Engineer: The target is a RidA family protein from Pyruvatibacter mobilis.

Target sequence: MTEVSRHNPDTLPDSARMGYTQVTTAPAGDLICMSGQVAWRRDGSPVPDSLGEQAQIAIDNVRLGLEAVGAGPANVTAMRVYVVGLTAENSAEAAGPLAGFFGGPAPCVTMIGVSSLAMPELKIEIEVMGVK

Starting minibinder: DDAIYDAFQKVQKLQGELHKASPEERAAKKAELKAALLNFIHLLIQYGEENEGKMTEEERVMYIFYTAFAAAVWRQYFANDN

Here is the predicted structure of the unmutated complex.
């Protein structure tokens, strides 16, 4: 069974306070790559206005993609988060639900503000990588 | 402040234990998670009341993060257990 290991060396800033990890390692295995996920549902439900709700839908889609290859949150080594109009405050709003997804400390996280996503109603996109 | 962080870490730890729990352990672990989450929420509410209008930007960002995390965990595990 592939296990992702988490490392927070004291030579790097303290990421644990925001619930994520500075460095992950994993044994060799199948690489998991996933297209960025946004707040679209397969059933065509409307995109909600709230960044936090969009984050929840996007991370649920990440879960579905992981399940499709027999994986789960524990297989994720890194997550990139793209937020339209990122601020200190809305970064926290987005990050909270994402931290809840992992059942423990999140893996490596990068969060970046962007000017727009593919469609104007979209506020967040989540890209993950992992190993199975 | 350290109390809130400690409570946050306990919720995360219990989430992981619940996901690994055997069927016979699962109900007890879910109850432990609920208690830890309620304690965390209580500390956040108390902090918000004591510090209304007094938080630095960093403190407010962390407060928002923890409250959004707590809400997400509640929704994930307990929203249908009313």
């Amino acid at each position: 069974m592939t296990e992702v290991s988490r490392h927070n060396p004291d030579t790097l800033p303290d990421s644990a306070r925001m619930g994520y990890t500075q460095v992950t390692t994993a044994p060799a295995g199948d690489l998991i790559c996933m297209s960025g996920q946004v707040a679209w549902r397969r059933d065509g439900s409307p995109v909600p206005d709230s960044l936090g709700e969009q984050a929840q839908i996007a991370i649920d889609n990440v879960r579905l993609g992981l399940e499709a290859v027999g994986a789960g949150p524990a297989n994720v080594t890194a997550m990139r988060v793209y937020v339209v109009g990122l601020t200190a405050e809305n970064s926290a709003e987005a990050a909270g639900p994402l931290a809840g997804f992992f059942g423990g400390p999140a893996p490596c996280v990068t969060m970046i503000g962007v000017s727009s996503l593919a469609m104007p109603e979209l506020k967040i996109e989540i890209e993950v990588m992992g190993v199975k | 402040d350290d109390a809130i962080y400690d409570a946050f870490q306990k919720v995360q730890k219990l989430q992981g234990e619940l996901h690994k729990a055997s069927p016979e352990e699962r109900a007890a672990k879910k109850a432990e998670l609920k208690a830890a989450l309620l304690n965390f929420i209580h500390l956040l509410i108390q902090y918000g009341e004591e510090n209304e209008g007094k938080m630095t930007e960093e403190e407010r960002v962390m407060y928002i993060f923890y409250t959004a995390f707590a809400a997400a965990v509640w929704r994930q595990y307990f929203a249908n257990d009313n």

Analyst: The structures and binding effects here may be plausible, but all are predicted rather than measured.

Engineer: What do Gln12→Ile and Arg60→Lys do to the binder?

Analyst: This candidate ranks far worse than the start, which remains the incumbent. Gln12 hydrogen-bonds to the backbone of target Gly104, and Arg60 forms a salt bridge with target Glu89. Isoleucine's side chain cannot hydrogen-bond, which may matter, but the candidate has no reliable placement to inspect.

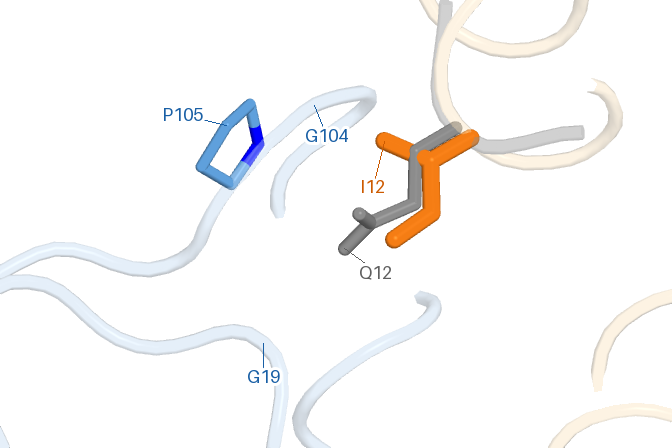
Gln12→Ile near target Gly104 and Pro105, with the old side chain gray, the new one orange and target residues blue. These views use one predicted model apiece and draw its polar contacts as dashes; the text counts only contacts that most of the models share.

Engineer: How about Glu57→Thr, Tyr66→Glu and Gln76→Tyr?

Analyst: They are predicted to be deleterious. Glu66 trades tyrosine's hydrogen bond to the backbone of target Arg17 for a salt bridge with that residue, and Thr57 loses a faint contact with target Ala88. Tyr76 gains a hydrogen bond to target Gln56 and rests against Gly100 and Phe101, so added contacts alone do not ensure improvement.

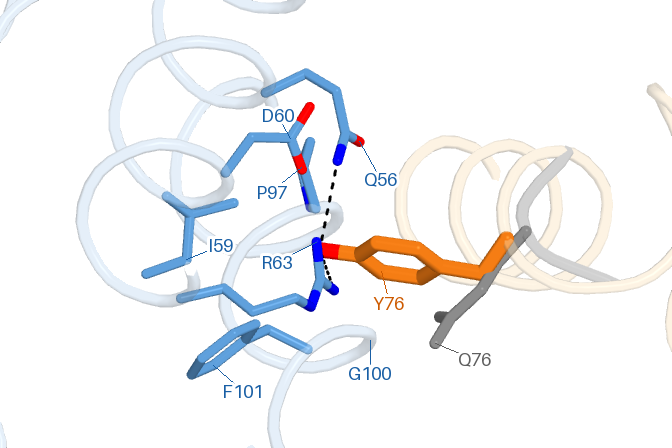
Gln76→Tyr with target Gln56, Gly100 and Phe101.

Engineer: And Tyr5→Met, Ile64→Gln and Arg75→Tyr?

Analyst: That ranks worse. Met5 keeps target Arg17 but loses Ala16. Ile64 lies against target Glu89, Ala92 and Glu93, whereas polar glutamine only grazes the first two. Binder Phe69 also leaves target Gly96, and position 75 has no lasting contact either way. Reduced packing is a likely cost.

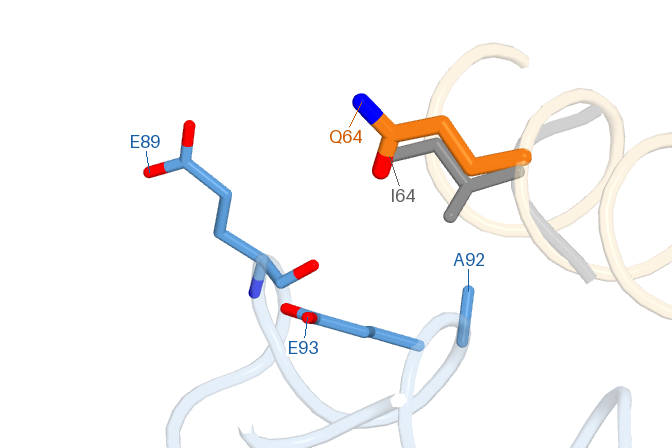
Ile64→Gln beside target Glu89, Ala92 and Glu93.

Engineer: What about Tyr5→Leu, Gln12→Tyr and Val61→Lys?

Analyst: The set is predicted to be strongly deleterious, and the binder's position becomes uncertain. The original residues touch target Ala16 and Arg17, Gly104, and Ala88, respectively. With all three patches altered, no single mutation can be blamed.

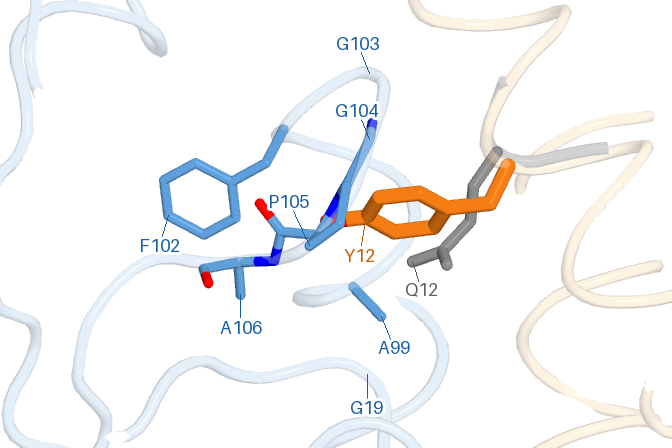
Gln12→Tyr, overlaid on the incumbent's pose, near target Gly103, Gly104 and Pro105.

Engineer: How do Ile64→Met, Phe69→Ser and Gln76→Asn fare?

Analyst: They rank worse. Met64 retains only target Glu89, and small Ser69 reaches only target Gly96, where the ring also covers Ala99 and Gly100. Binder Gln15 and Arg60 lose contacts too. New hydrogen bonds, from Asn76 to target Gln56 and Gln12 to target Ala99, apparently cannot compensate.

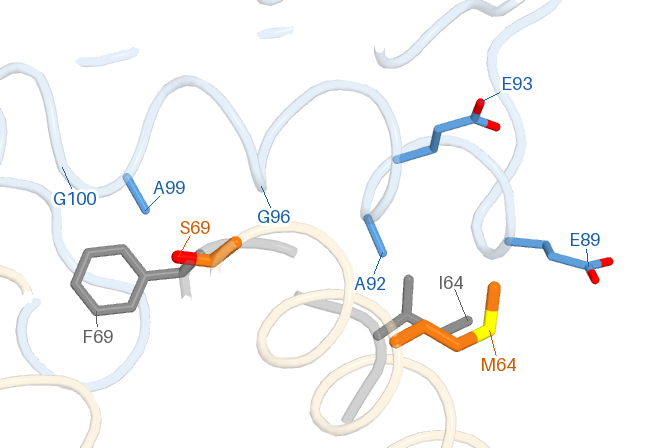
Ile64→Met and Phe69→Ser with target Glu89, Ala92, Gly96 and Gly100.

Engineer: What happens with Tyr5→Phe and Gln12→Lys?

Analyst: This candidate ranks better and becomes the incumbent. Phe5 still sits against target Ala16 and Arg17, suggesting that the hydroxyl is dispensable. Lys12 lies along target Gly103 as well as Gly104, with a backbone-to-backbone hydrogen bond to the latter. Its long, flexible chain may suit this glycine loop, though neither mutation is tested alone.

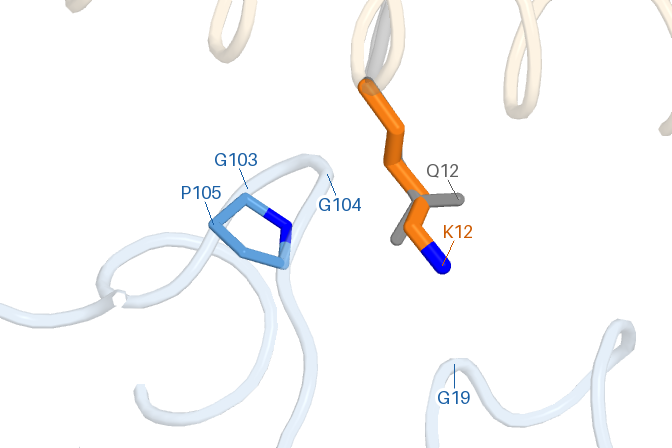
Gln12→Lys beside target Gly103 and Gly104.

Engineer: How about Met62→Ile and Ala72→Val?

Analyst: They rank far worse, with no dependable docking. In the incumbent, Met62 contacts target Arg17 and Met18, and Ala72 meets target Pro97. Both replacements branch next to the backbone, which may sit poorly in the binder's third helix.

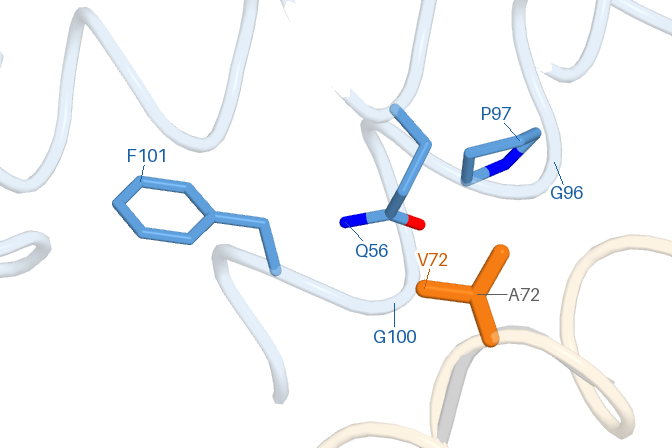
Ala72→Val, overlaid on the incumbent's pose, near target Pro97 and Gly100.

Engineer: And Arg60→Lys, Val61→Ile and Phe65→Lys?

Analyst: A strongly deleterious effect is predicted, and no trustworthy complex emerges. Arg60 pairs with target Glu89 and Val61 touches target Ala88, while Phe65 spans target Met18, Ala92, Ala95, Gly96 and Ala99. Putting a charge on that nonpolar patch is a plausible cause.

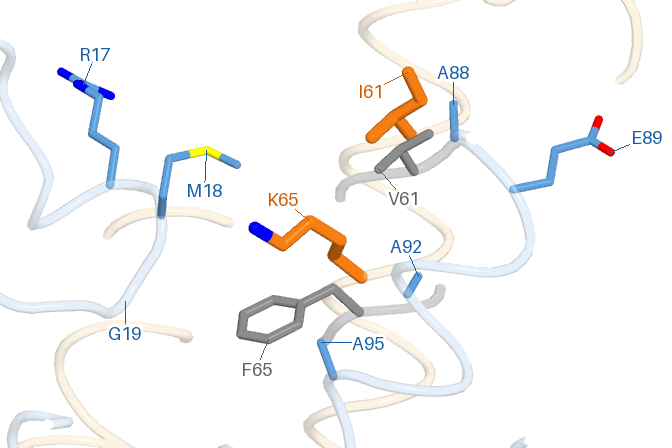
Phe65→Lys and Val61→Ile with target Met18, Ala88, Ala92 and Ala95.

Engineer: What do Met62→Trp and Val73→Ser give?

Analyst: The pair ranks far worse. Tryptophan keeps methionine's contacts with target Arg17 and Met18, but serine only brushes target Gly100, where valine packs. Binder Gln15 loses its hydrogen bond to that glycine, while Lys12 gains one to target Gly103. These modest shifts do not readily explain so large a drop.

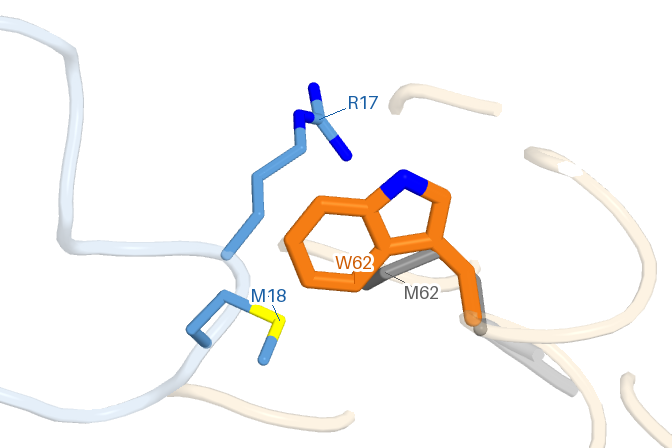
Met62→Trp beside target Arg17 and Met18.

Engineer: What about Lys12→Ala and Ala72→Gly?

Analyst: They are predicted to be highly deleterious, leaving the binding mode unresolved. Both trim residues that touch the target, Lys12 at its Gly103 and Gly104, and Ala72 at its Pro97. Glycine may also destabilize the binder's helix.

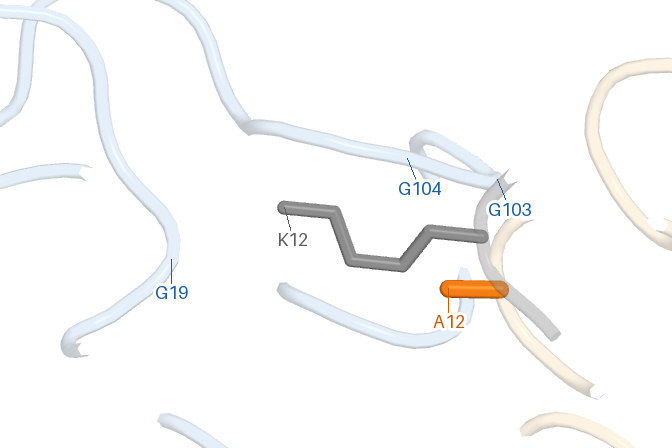
Lys12→Ala near target Gly103 and Gly104.

Engineer: How do Gly16→Asp, His19→Arg and Ala68→Glu compare?

Analyst: They are predicted to be beneficial, and all three carry forward. His19 has no stable target contact, whereas Arg19 reaches from the first helix to hydrogen-bond with the backbone of target Phe101 and Phe102. Arginine is a good donor to carbonyls, so this may drive the gain. Position 16 only skims the target, at Pro105 instead of Gly104, and position 68 keeps the same light contacts.

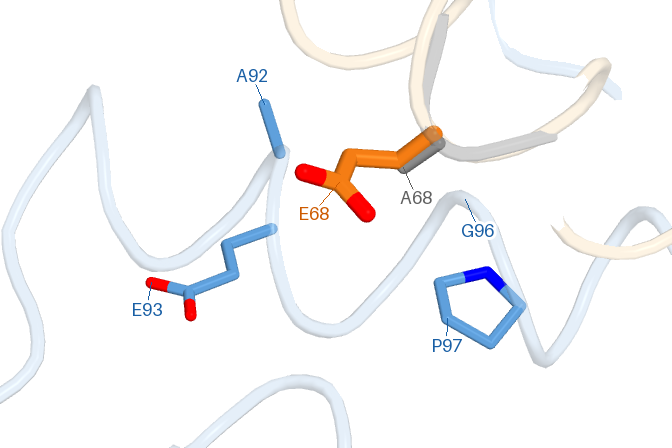
Ala68→Glu with target Ala92, Glu93, Gly96 and Pro97.

Engineer: And Lys12→Thr, Gln15→Ser and Phe65→Ile?

Analyst: This candidate ranks far worse and cannot be placed reliably. Lys12 and Gln15 both rest on target Gly103, and Gln15 hydrogen-bonds to the backbone of target Gly100. Shorter residues may not reach, and isoleucine probably covers less of the nonpolar patch beneath Phe65.

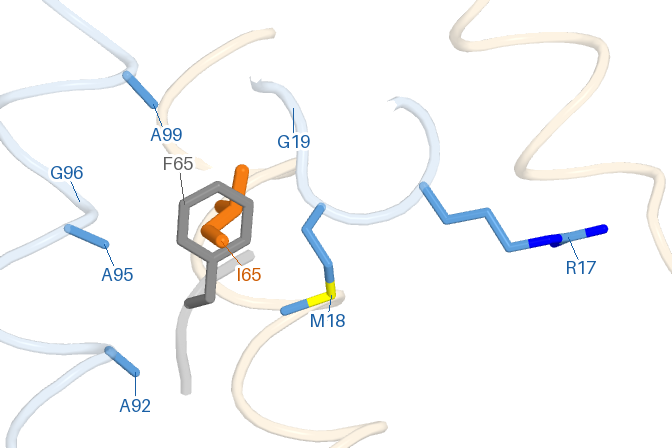
Phe65→Ile with target Met18, Ala92, Ala95, Gly96 and Ala99.

Engineer: What happens with Asp1→Glu, Phe5→Leu and Phe8→Leu?

Analyst: The combination is predicted to be markedly deleterious, with no convincing arrangement on the target. Asp1 has no persistent contact, but Phe5 covers target Ala16 and Arg17, and Phe8 covers target Gly19. Flat rings may fit this stretch better than branched leucines.

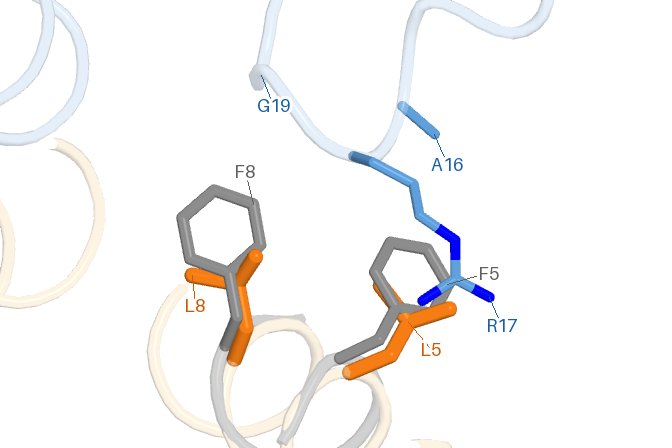
Phe5→Leu and Phe8→Leu, overlaid on the incumbent's pose, near target Ala16, Arg17 and Gly19.

Engineer: How about Met62→Gln and Ile64→Tyr?

Analyst: They rank far worse. Gln62 adds a hydrogen bond to the backbone of target Arg17 but loses Met18, and Tyr64 keeps target Glu89 but loses Ala92. Those nonpolar contacts seem to outweigh new packing by binder Asp16 and Glu68.

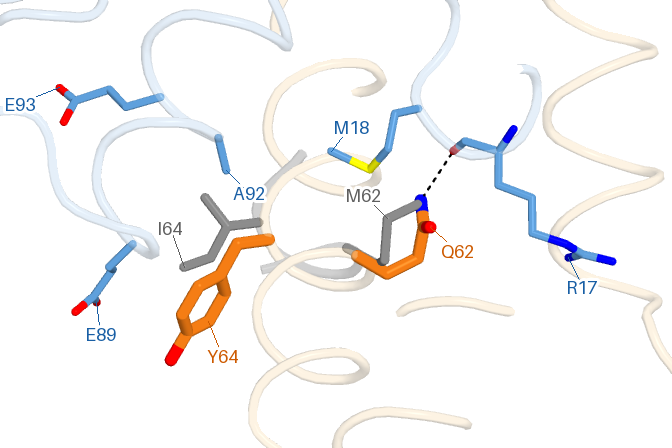
Ile64→Tyr and Met62→Gln with target Arg17, Met18, Glu89 and Ala92.

Engineer: And Phe40→Met, Met62→Tyr and Ala72→Glu?

Analyst: This one ranks better and takes over as incumbent. Tyr62 preserves the contacts with target Arg17 and Met18. Glu72 keeps alanine's contact with target Pro97 and extends to Gly100, perhaps through its methylene groups. Binder Arg19, Ile64 and Glu68 gain packing against target Pro73, Glu93 and Pro97, respectively. That suggests a closer overall fit, and any effect of position 40, which has no regular target contact, is probably indirect.

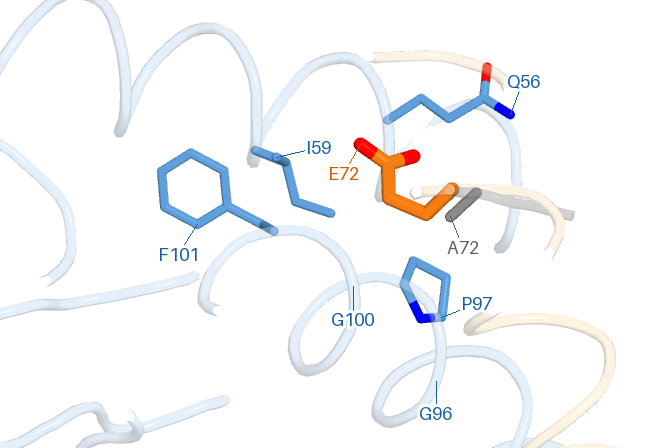
Ala72→Glu near target Gln56, Pro97 and Gly100.

Engineer: What do Phe5→Tyr, Val61→Ile and Glu68→Asp do?

Analyst: They are predicted to be strongly deleterious. Each keeps its target partners: Ala16 and Arg17 for position 5, Ala88 for 61, and Gly96 and Pro97 for 68. Binder Gln15 slips off target Gly103, but the contacts leave the size of the penalty unexplained.

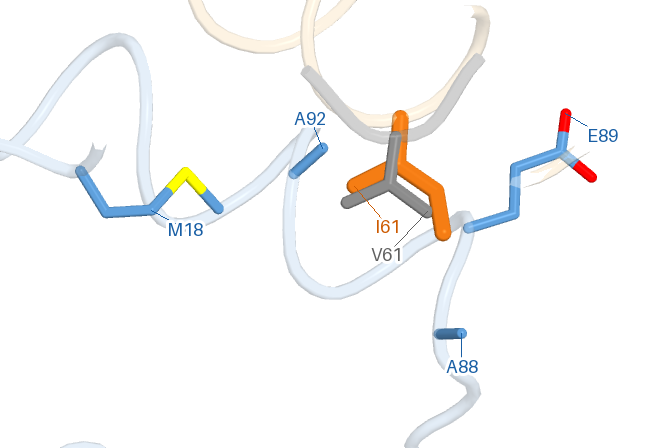
Val61→Ile with target Met18, Ala88, Glu89 and Ala92.

Engineer: What about Arg19→Glu, Arg60→Gln and Ile64→Leu?

Analyst: The candidate ranks far worse and docks differently. Glu19 loses target Pro73, Phe101 and Phe102, as expected if a hydrogen-bond donor is needed there. Uncharged Gln60 gives up the salt bridge to target Glu89, and Leu64 meets target Ala16 instead of Glu89, Ala92 and Glu93.

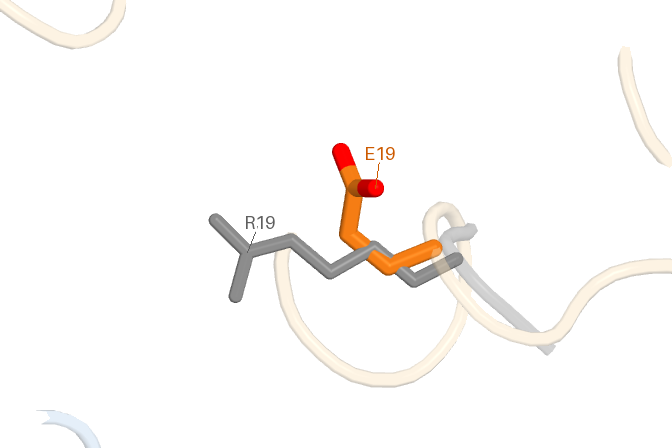
Arg19→Glu, with the old binder overlaid on the new pose and no target residue near enough to draw.

Engineer: Which design is best overall?

Analyst: The incumbent, carrying Tyr5→Phe, Gln12→Lys, Gly16→Asp, His19→Arg, Phe40→Met, Met62→Tyr, Ala68→Glu and Ala72→Glu. It ranks far better than the start, and its interface is predicted with confidence.

Final sequence: DDAIFDAFQKVKKLQDELRKASPEERAAKKAELKAALLNMIHLLIQYGEENEGKMTEEERVYYIFYTEFAAEVWRQYFANDN

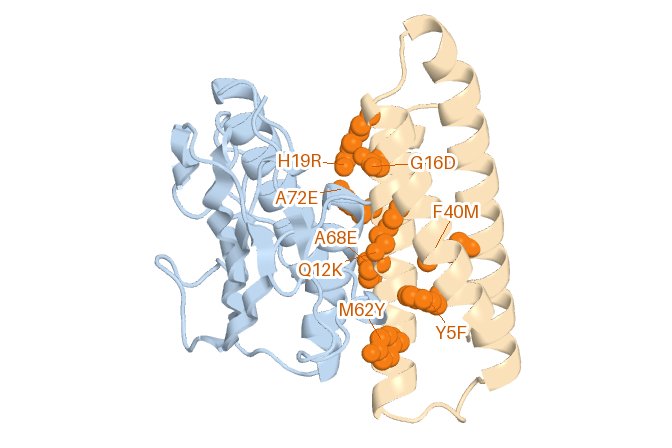
The final complex, with the target pale blue, the binder pale orange and side chains that differ from the start as orange spheres.

Engineer: So what does this target want from a binder?

Analyst: The predictions favor covering its alanine- and glycine-rich surface with nonpolar side chains and hydrogen-bonding to its exposed backbone. Since the mutations come in groups, preferences at single positions are inferences.

On the binder's first helix, they favor Phe5 and Phe8 over target Ala16, Arg17 and Gly19, followed by long polar residues, Lys12, Gln15 and Arg19, along target Gly100 to Gly104.

On the third helix, they favor hydrophobic Val61, Ile64, Phe65, Phe69 and Val73 along target Ala88 to Gly100, with tyrosine or methionine at 62 against target Arg17 and Met18. Glutamates at 68 and 72 fit beside target Pro97, and Tyr66 bonds to the backbone of target Arg17. Binder Asp2, Arg60 and Arg75 add salt bridges to target Arg17, Glu89 and Asp60, respectively.

The predictions disfavor replacing the interface phenylalanines with nonaromatic residues, reversing the charge at 19, shortening 12 or 15, and trading nonpolar packing for an extra hydrogen bond.